# Nanobody variants against a GNAT family acetyltransferase

The starting design was a 118-residue nanobody modelled against a GNAT family acetyltransferase.

Target: MDERHRVDGRQDGELTDVGQRSDAEQLSAILVDGRRAGLTAYRDRGEQRVFFHTETDDAFAGRGLAGELVRQALADVRASGKRIVPVCPYVASYLERHDGFAGITDPVTPDVLAWLEEQLT

Starting nanobody: EVQLVESGGGLVQPGGSLRLSCAASGFTFFYSPMSWVRQAPGKGLEWIGRIYDPEITAYNPSLKSLVTISRDNSKNTLYLQMNSLRAEDTATYYCAREVYFRRLTIYWGQGTTVTVSS

Here is the predicted structure of the unmutated complex.
Amino acid sequence: MDERHRVDGRQDGELTDVGQRSDAEQLSAILVDGRRAGLTAYRDRGEQRVFFHTETDDAFAGRGLAGELVRQALADVRASGKRIVPVCPYVASYLERHDGFAGITDPVTPDVLAWLEEQLT
Amino acid sequence: EVQLVESGGGLVQPGGSLRLSCAASGFTFFYSPMSWVRQAPGKGLEWIGRIYDPEITAYNPSLKSLVTISRDNSKNTLYLQMNSLRAEDTATYYCAREVYFRRLTIYWGQGTTVTVSS
């Protein structure tokens, strides 16, 4: 791997970790060498982005990808002027460990849960 | 390989209670929302509920008063507690894991049969 890929000779041959949001799929993803290594899925309820599922590819386990993915996804929520609803257990756990998004986090309420289940059916 | 194995079904009298279990393996259980569904003989699938974490659970409104879904993440096990059972609750009960990539893909267990009869 030459120096044209900043990551190419670094961290075990990986080129870059790249966060990507897809409105069509309603998810944020993290890519490693152009391959999707994880995602966190959401549905937008007005100004609330309701995160309900996070998963990462086992092939990339142990690299902290889930944490970086969620951080980028929550930063996107802030940049969009929206608020976070952490239905997803991993996102909720992330917010317990990191204070940076507390000001834009809303509680998971019965109304939000009922609404979310309608979106998923 | 994702595996979901339901257990705890059987014959129960009307008004009785039953607790079903689902043993999960082959995926990171803690981070996965899990569901219970059922299918009565000759009927379509009926969604019972979904649990996200031990304190966040959504239910089919018509079943909410009769069922409780719980999970034990240390044992990779999902539970369905059913109370005040009636003949119409006779069904095969499945636990399910839903995956949201390009499209919804559902992993199902083999099911456990509950028969409510005198």

Every structure and binding effect described here was computed, not measured. Residues are numbered sequentially along each chain, without an antibody scheme.

All three binding loops reached the target. In CDR1, Y31 lay against target Y90 on a helix, and P33 against target H53 on a strand. In CDR2, Y52, D53 and I56 met target F52, P89 and L113, respectively. In CDR3, F101 rested on target strand residues L39 and E55. Each variant made two swaps in the baseline, the best nanobody up to that point.

1. P to L at position 33 changed the residue against target H53, while E to N at position 98 changed a CDR3 residue with no stable contact. Predicted affinity fell sharply. No reliable placement emerged; proline's rigidity may have supported CDR1, but either swap could have been responsible.

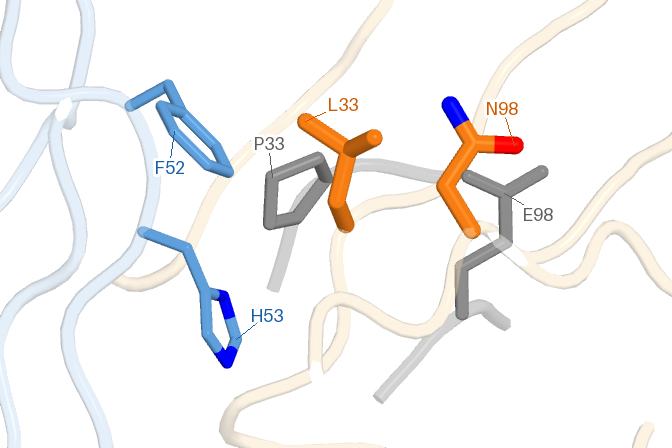
P to L at 33 and E to N at 98 near target F52 and H53, with old side chains gray, new ones orange and target residues blue. Each close-up shows one of several predicted models, with close polar atoms joined by dashes; only those that persist from model to model count as bonds in the text.

2. Y to N at position 31 and I to L at position 56 replaced the residues touching target Y90 and L113. This variant was predicted to bind much more weakly, and its position was uncertain. Asparagine may have been too small and polar to replace a ring against Y90.

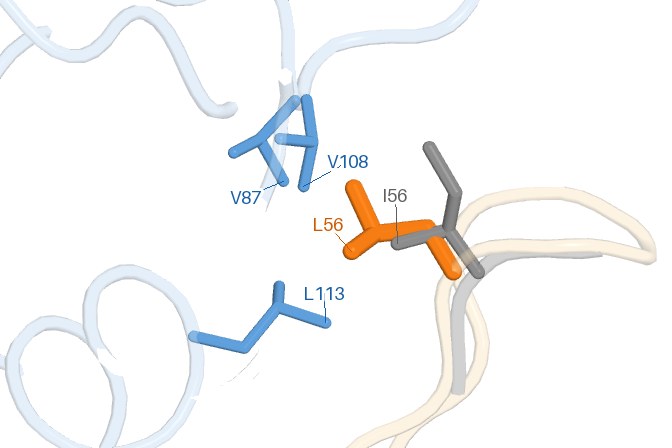
I to L at 56, overlaid on the baseline pose near target V87, V108 and L113.

3. Y to W at position 52 altered the contact with target F52, and F to K at position 101 that with target L39 and E55. The variant scored far below the baseline, with no dependable pose. Tryptophan may have crowded its site, or lysine may have suited nonpolar L39 poorly.

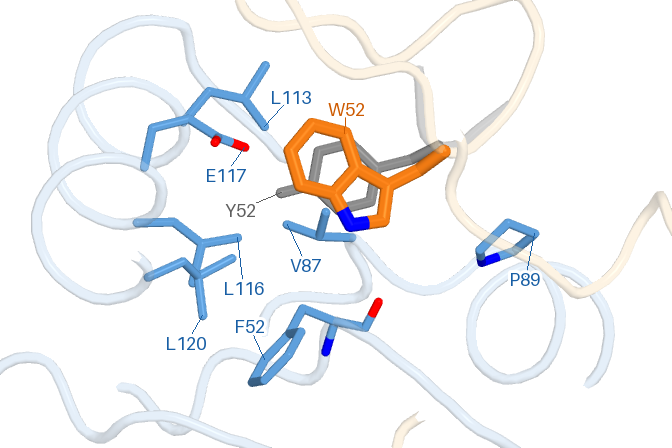
Y to W at 52, overlaid on the baseline pose near target F52, V87 and L113.

4. Y to D at position 52 removed the ring against target F52, and Y to E at position 100 removed a CDR3 ring that grazed target L39 and E55. Predicted affinity was far lower, and the new contacts were unclear. Acids probably fitted badly on a surface of nonpolar groups and glutamates.

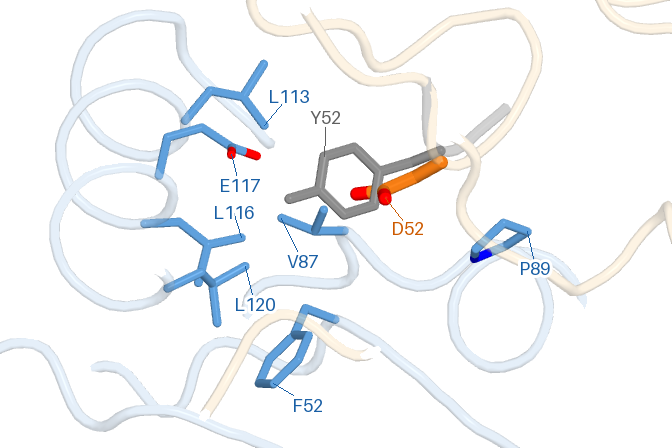
Y to D at 52, overlaid on the baseline pose near target F52, L113 and E117.

5. Y to D at position 31 came with I to L at position 56, again changing the partners of target Y90 and L113. The pair was predicted to destabilize the complex greatly, leaving no trustworthy pose. Losing the ring was a plausible cause, as in variant 2, although both variants also carried the leucine.

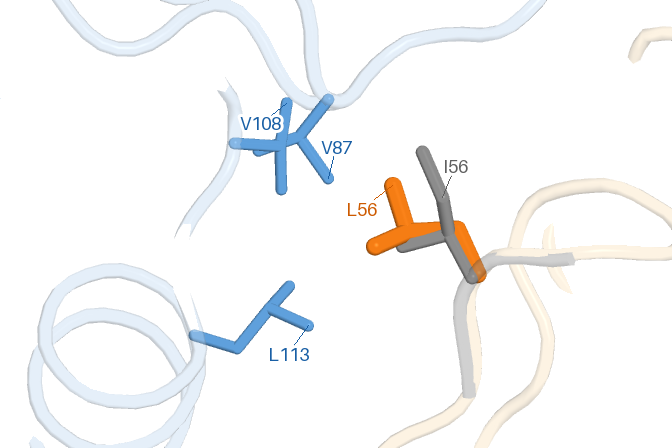
I to L at 56, superimposed on the baseline pose beside target V87, V108 and L113.

6. E to P at position 98 replaced a residue without a steady partner, and F to M at position 101 replaced the ring on target L39 and E55. Predicted affinity rose, and both swaps entered the baseline. M101 lay along target R36 through L39 and E55 through D57, with a backbone hydrogen bond to E55. Binder P98 brushed target H53, and binder Y100 settled onto target L39. Flexible methionine may have followed the surface better, while proline may have steadied the loop.

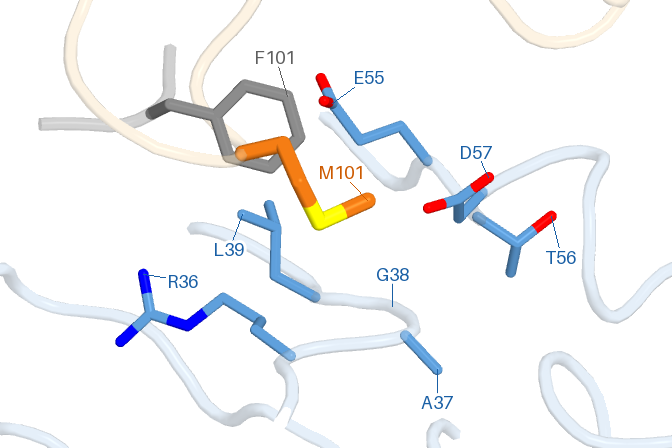
F to M at 101, with target R36 through L39 and E55 through D57.

7. F to L at position 27 changed a CDR1 residue with no lasting contact, and P to S at position 98 changed the one brushing target H53. The variant scored below the baseline. In a shifted pose, L27 grazed target D58, and S98 grazed target H53 and E55. These faint contacts did not explain the loss, though the loops may have become less well supported.

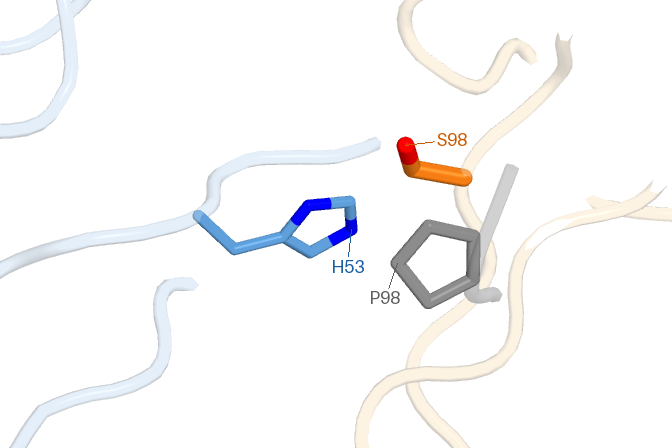
P to S at 98, beside target H53.

8. Y to G at position 31 removed the side chain on target Y90, while I to M at position 56 changed one now touching target V108 and L113. Predicted affinity fell steeply, and the nanobody could not be placed reliably. Glycine offers no ring and loosens a backbone, which may have hurt CDR1.

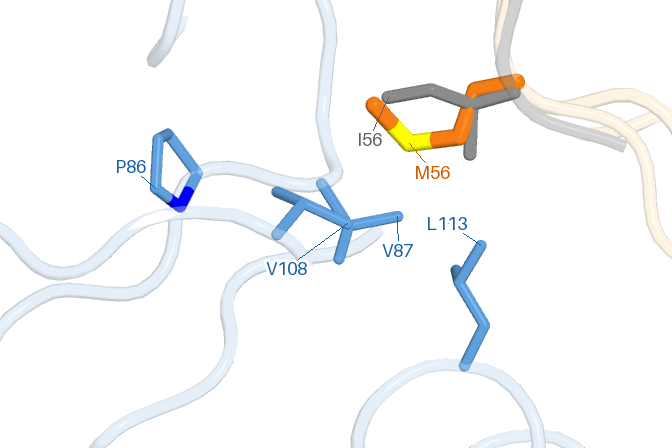
I to M at 56, near target P86, V87, V108 and L113.

9. Y to D at position 31 and P to G at position 98 replaced the ring on target Y90 and the light contact with target H53. This variant was predicted to bind far more weakly. It adopted a different pose, with G98 grazing H53 and D31 touching Y90, their backbones joined by a hydrogen bond. That bond apparently could not offset losing the ring, the proline's stiffness, or both.

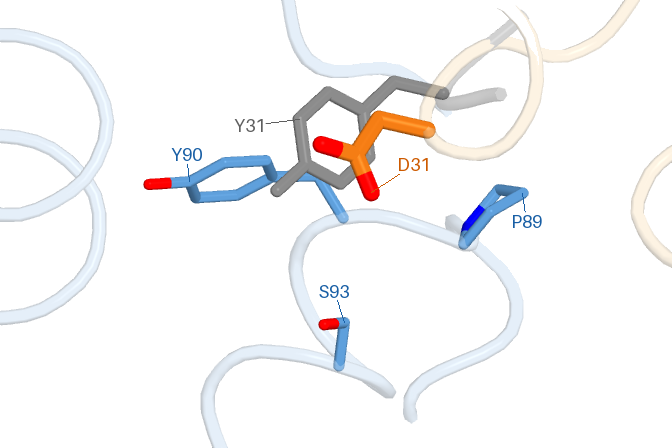
Y to D at 31, beside target P89, Y90 and S93.

10. Y to W at position 52 was paired with P to S at position 98. In this baseline, Y52 touched target V87, L113 and L116 and hydrogen-bonded to target E117, while P98 skimmed target H53. Predicted affinity was much lower, with no convincing pose. Tryptophan lacks tyrosine's hydroxyl and may have lost that bond, though the serine could also have contributed.

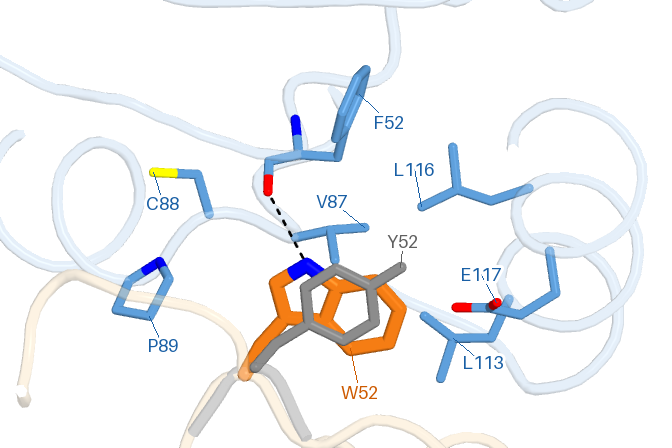
Y to W at 52, among target residues including V87, L113, L116 and E117.

11. F to M at position 30 changed a CDR1 residue grazing target P89, and D to N at position 53 changed one resting on it. The swaps were predicted to stabilize the complex, and both were kept. M30 still only grazed P89, and N53 had no steady partner, but the pose shifted: binder R97 formed a salt bridge with target E55, which binder V99 also touched. Binder P33, Y52 and Y100 lost their packing against target H53, L116 and L39, respectively. The benefit may therefore have been indirect, through the new charge pair.

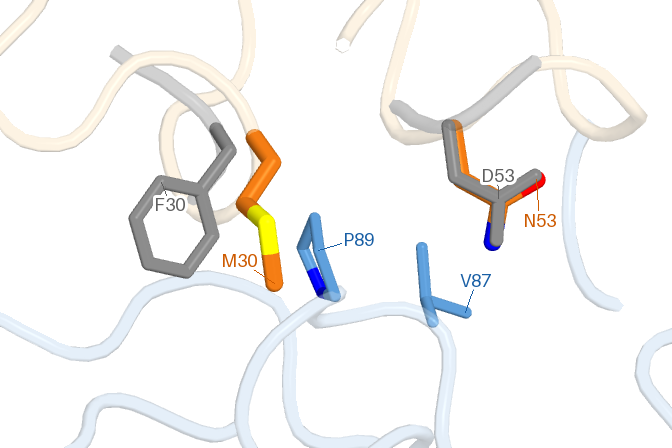
F to M at 30 and D to N at 53, near target V87 and P89.

12. R to F at position 50 removed a CDR2 arginine that formed a salt bridge with target E117 but sat near the like charge of target R4. N to F at position 53 replaced a residue without stable contacts. The variant scored far below the baseline and had no clear placement. Losing the salt bridge may have outweighed any relief from repulsion.

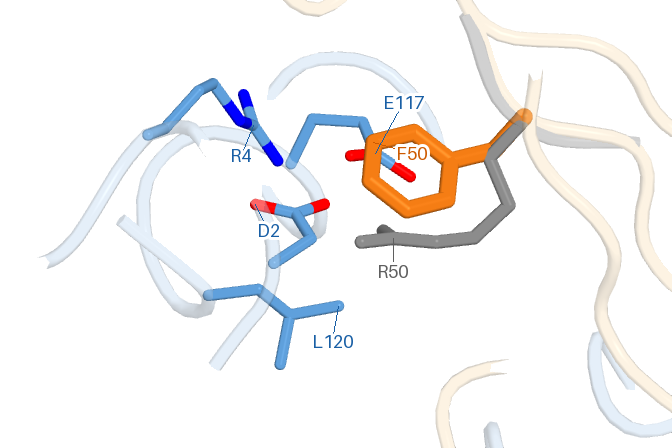
R to F at 50, overlaid on the baseline pose near target D2, R4, E117 and L120.

13. Y to K at position 52 replaced the ring that touched target V87, P89 and L113 and hydrogen-bonded to target E117. R to Q at position 97 removed the charge paired with target E55. Predicted affinity fell a long way, and the pose was unresolved. Disturbing anchors in two loops at once was the likely cost.

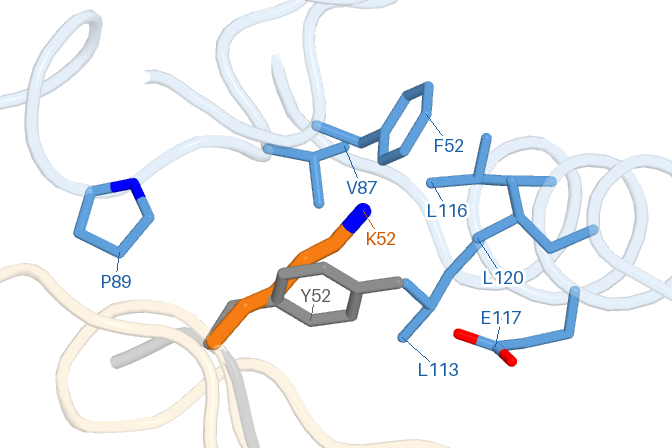
Y to K at 52, overlaid on the baseline pose near target V87, P89, L113 and E117.

14. Y to W at position 31 enlarged the ring on target P89 and Y90, and I to L at position 56 reshaped the side chain on target V108 and L113. The variant was predicted to bind more tightly and became the baseline. With a shift in pose, W31 added target S93 to its contacts, L56 added target V87, and binder R50 packed against target E117. The broader ring probably covered the helix better, although neither swap was tested alone. Leucine's presence here suggested that position 31 had been the problem in variants 2 and 5.

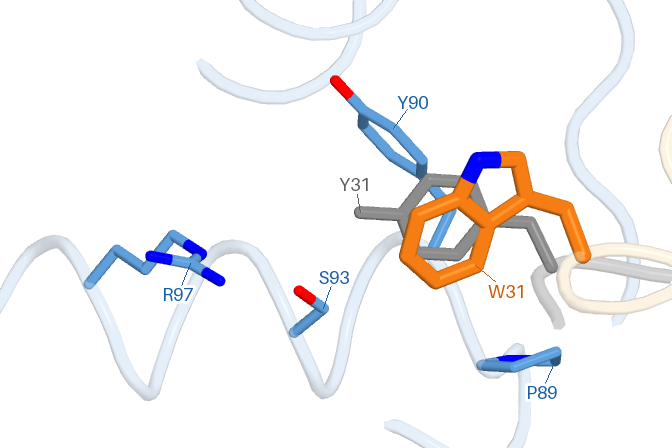
Y to W at 31, beside the target's P89, Y90, S93 and R97.

15. R to K at position 50 changed the residue packed against and charge-paired with target E117. V to A at position 99 shortened one lightly touching target H53 and E55. Predicted affinity was far lower. K50 held no steady contact, and A99 only grazed E55. As the pose shifted, binder Y52 traded target V87 for F52, H53 and L120, while binder W31 and W47 lost target S93 and E117, respectively. Charge alone seemed insufficient, perhaps because lysine lacks arginine's reach and flat, hydrogen-bonding tip.

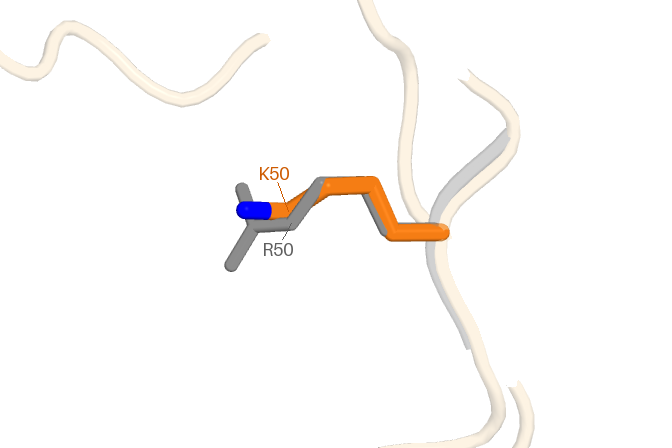
R to K at 50, with the old binder overlaid on the new pose and no target residue near enough to draw.

16. Y to P at position 52 replaced the tyrosine lying on target V87 and L113 and hydrogen-bonded to target E117. R to K at position 102 changed a CDR3 residue just reaching target E25. The swaps were predicted to destabilize the complex severely, and no credible pose remained. Proline probably sacrificed the ring's contacts and may have distorted CDR2.

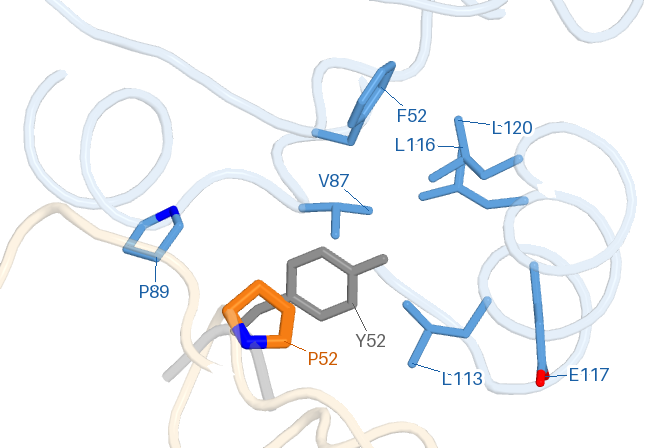
Y to P at 52, among target residues including F52, V87, L113 and E117.

Variant 14 was the best overall, with predicted affinity far higher than the start's. It carried M30, W31, N53, L56, P98 and M101.

Final nanobody: EVQLVESGGGLVQPGGSLRLSCAASGFTFMWSPMSWVRQAPGKGLEWIGRIYNPELTAYNPSLKSLVTISRDNSKNTLYLQMNSLRAEDTATYYCARPVYMRRLTIYWGQGTTVTVSS

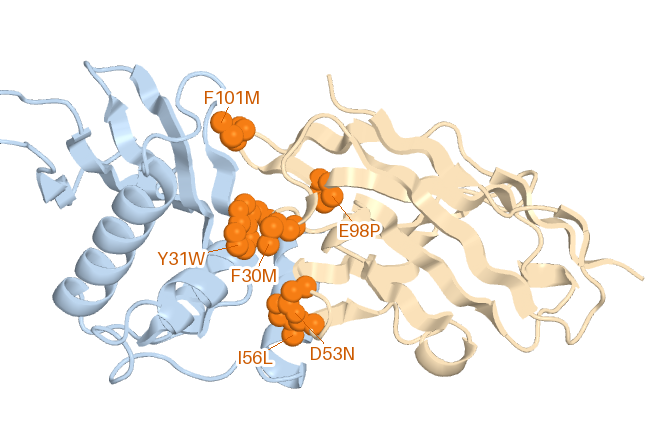
The final complex, with the target pale blue, the binder pale orange and side chains that differ from the start as orange spheres.

The predictions favored a large aromatic at binder position 31 against target P89, Y90 and S93, a branched nonpolar residue at 56 against target V87, V108 and L113, and tyrosine at 52, which combined packing with a hydrogen bond to target E117. Arginines at 50 and 97 paired with target E117 and E55, and binder W47 and A58 also lay against E117. In CDR3, methionine at 101 over target L39 and E55 was favored together with proline at 98. Because swaps came in pairs, individual roles remained inferences, but the predictions argued against small or acidic residues at 31, replacing Y52, loosening position 98, and giving up either salt-bridging arginine, even for lysine at 50.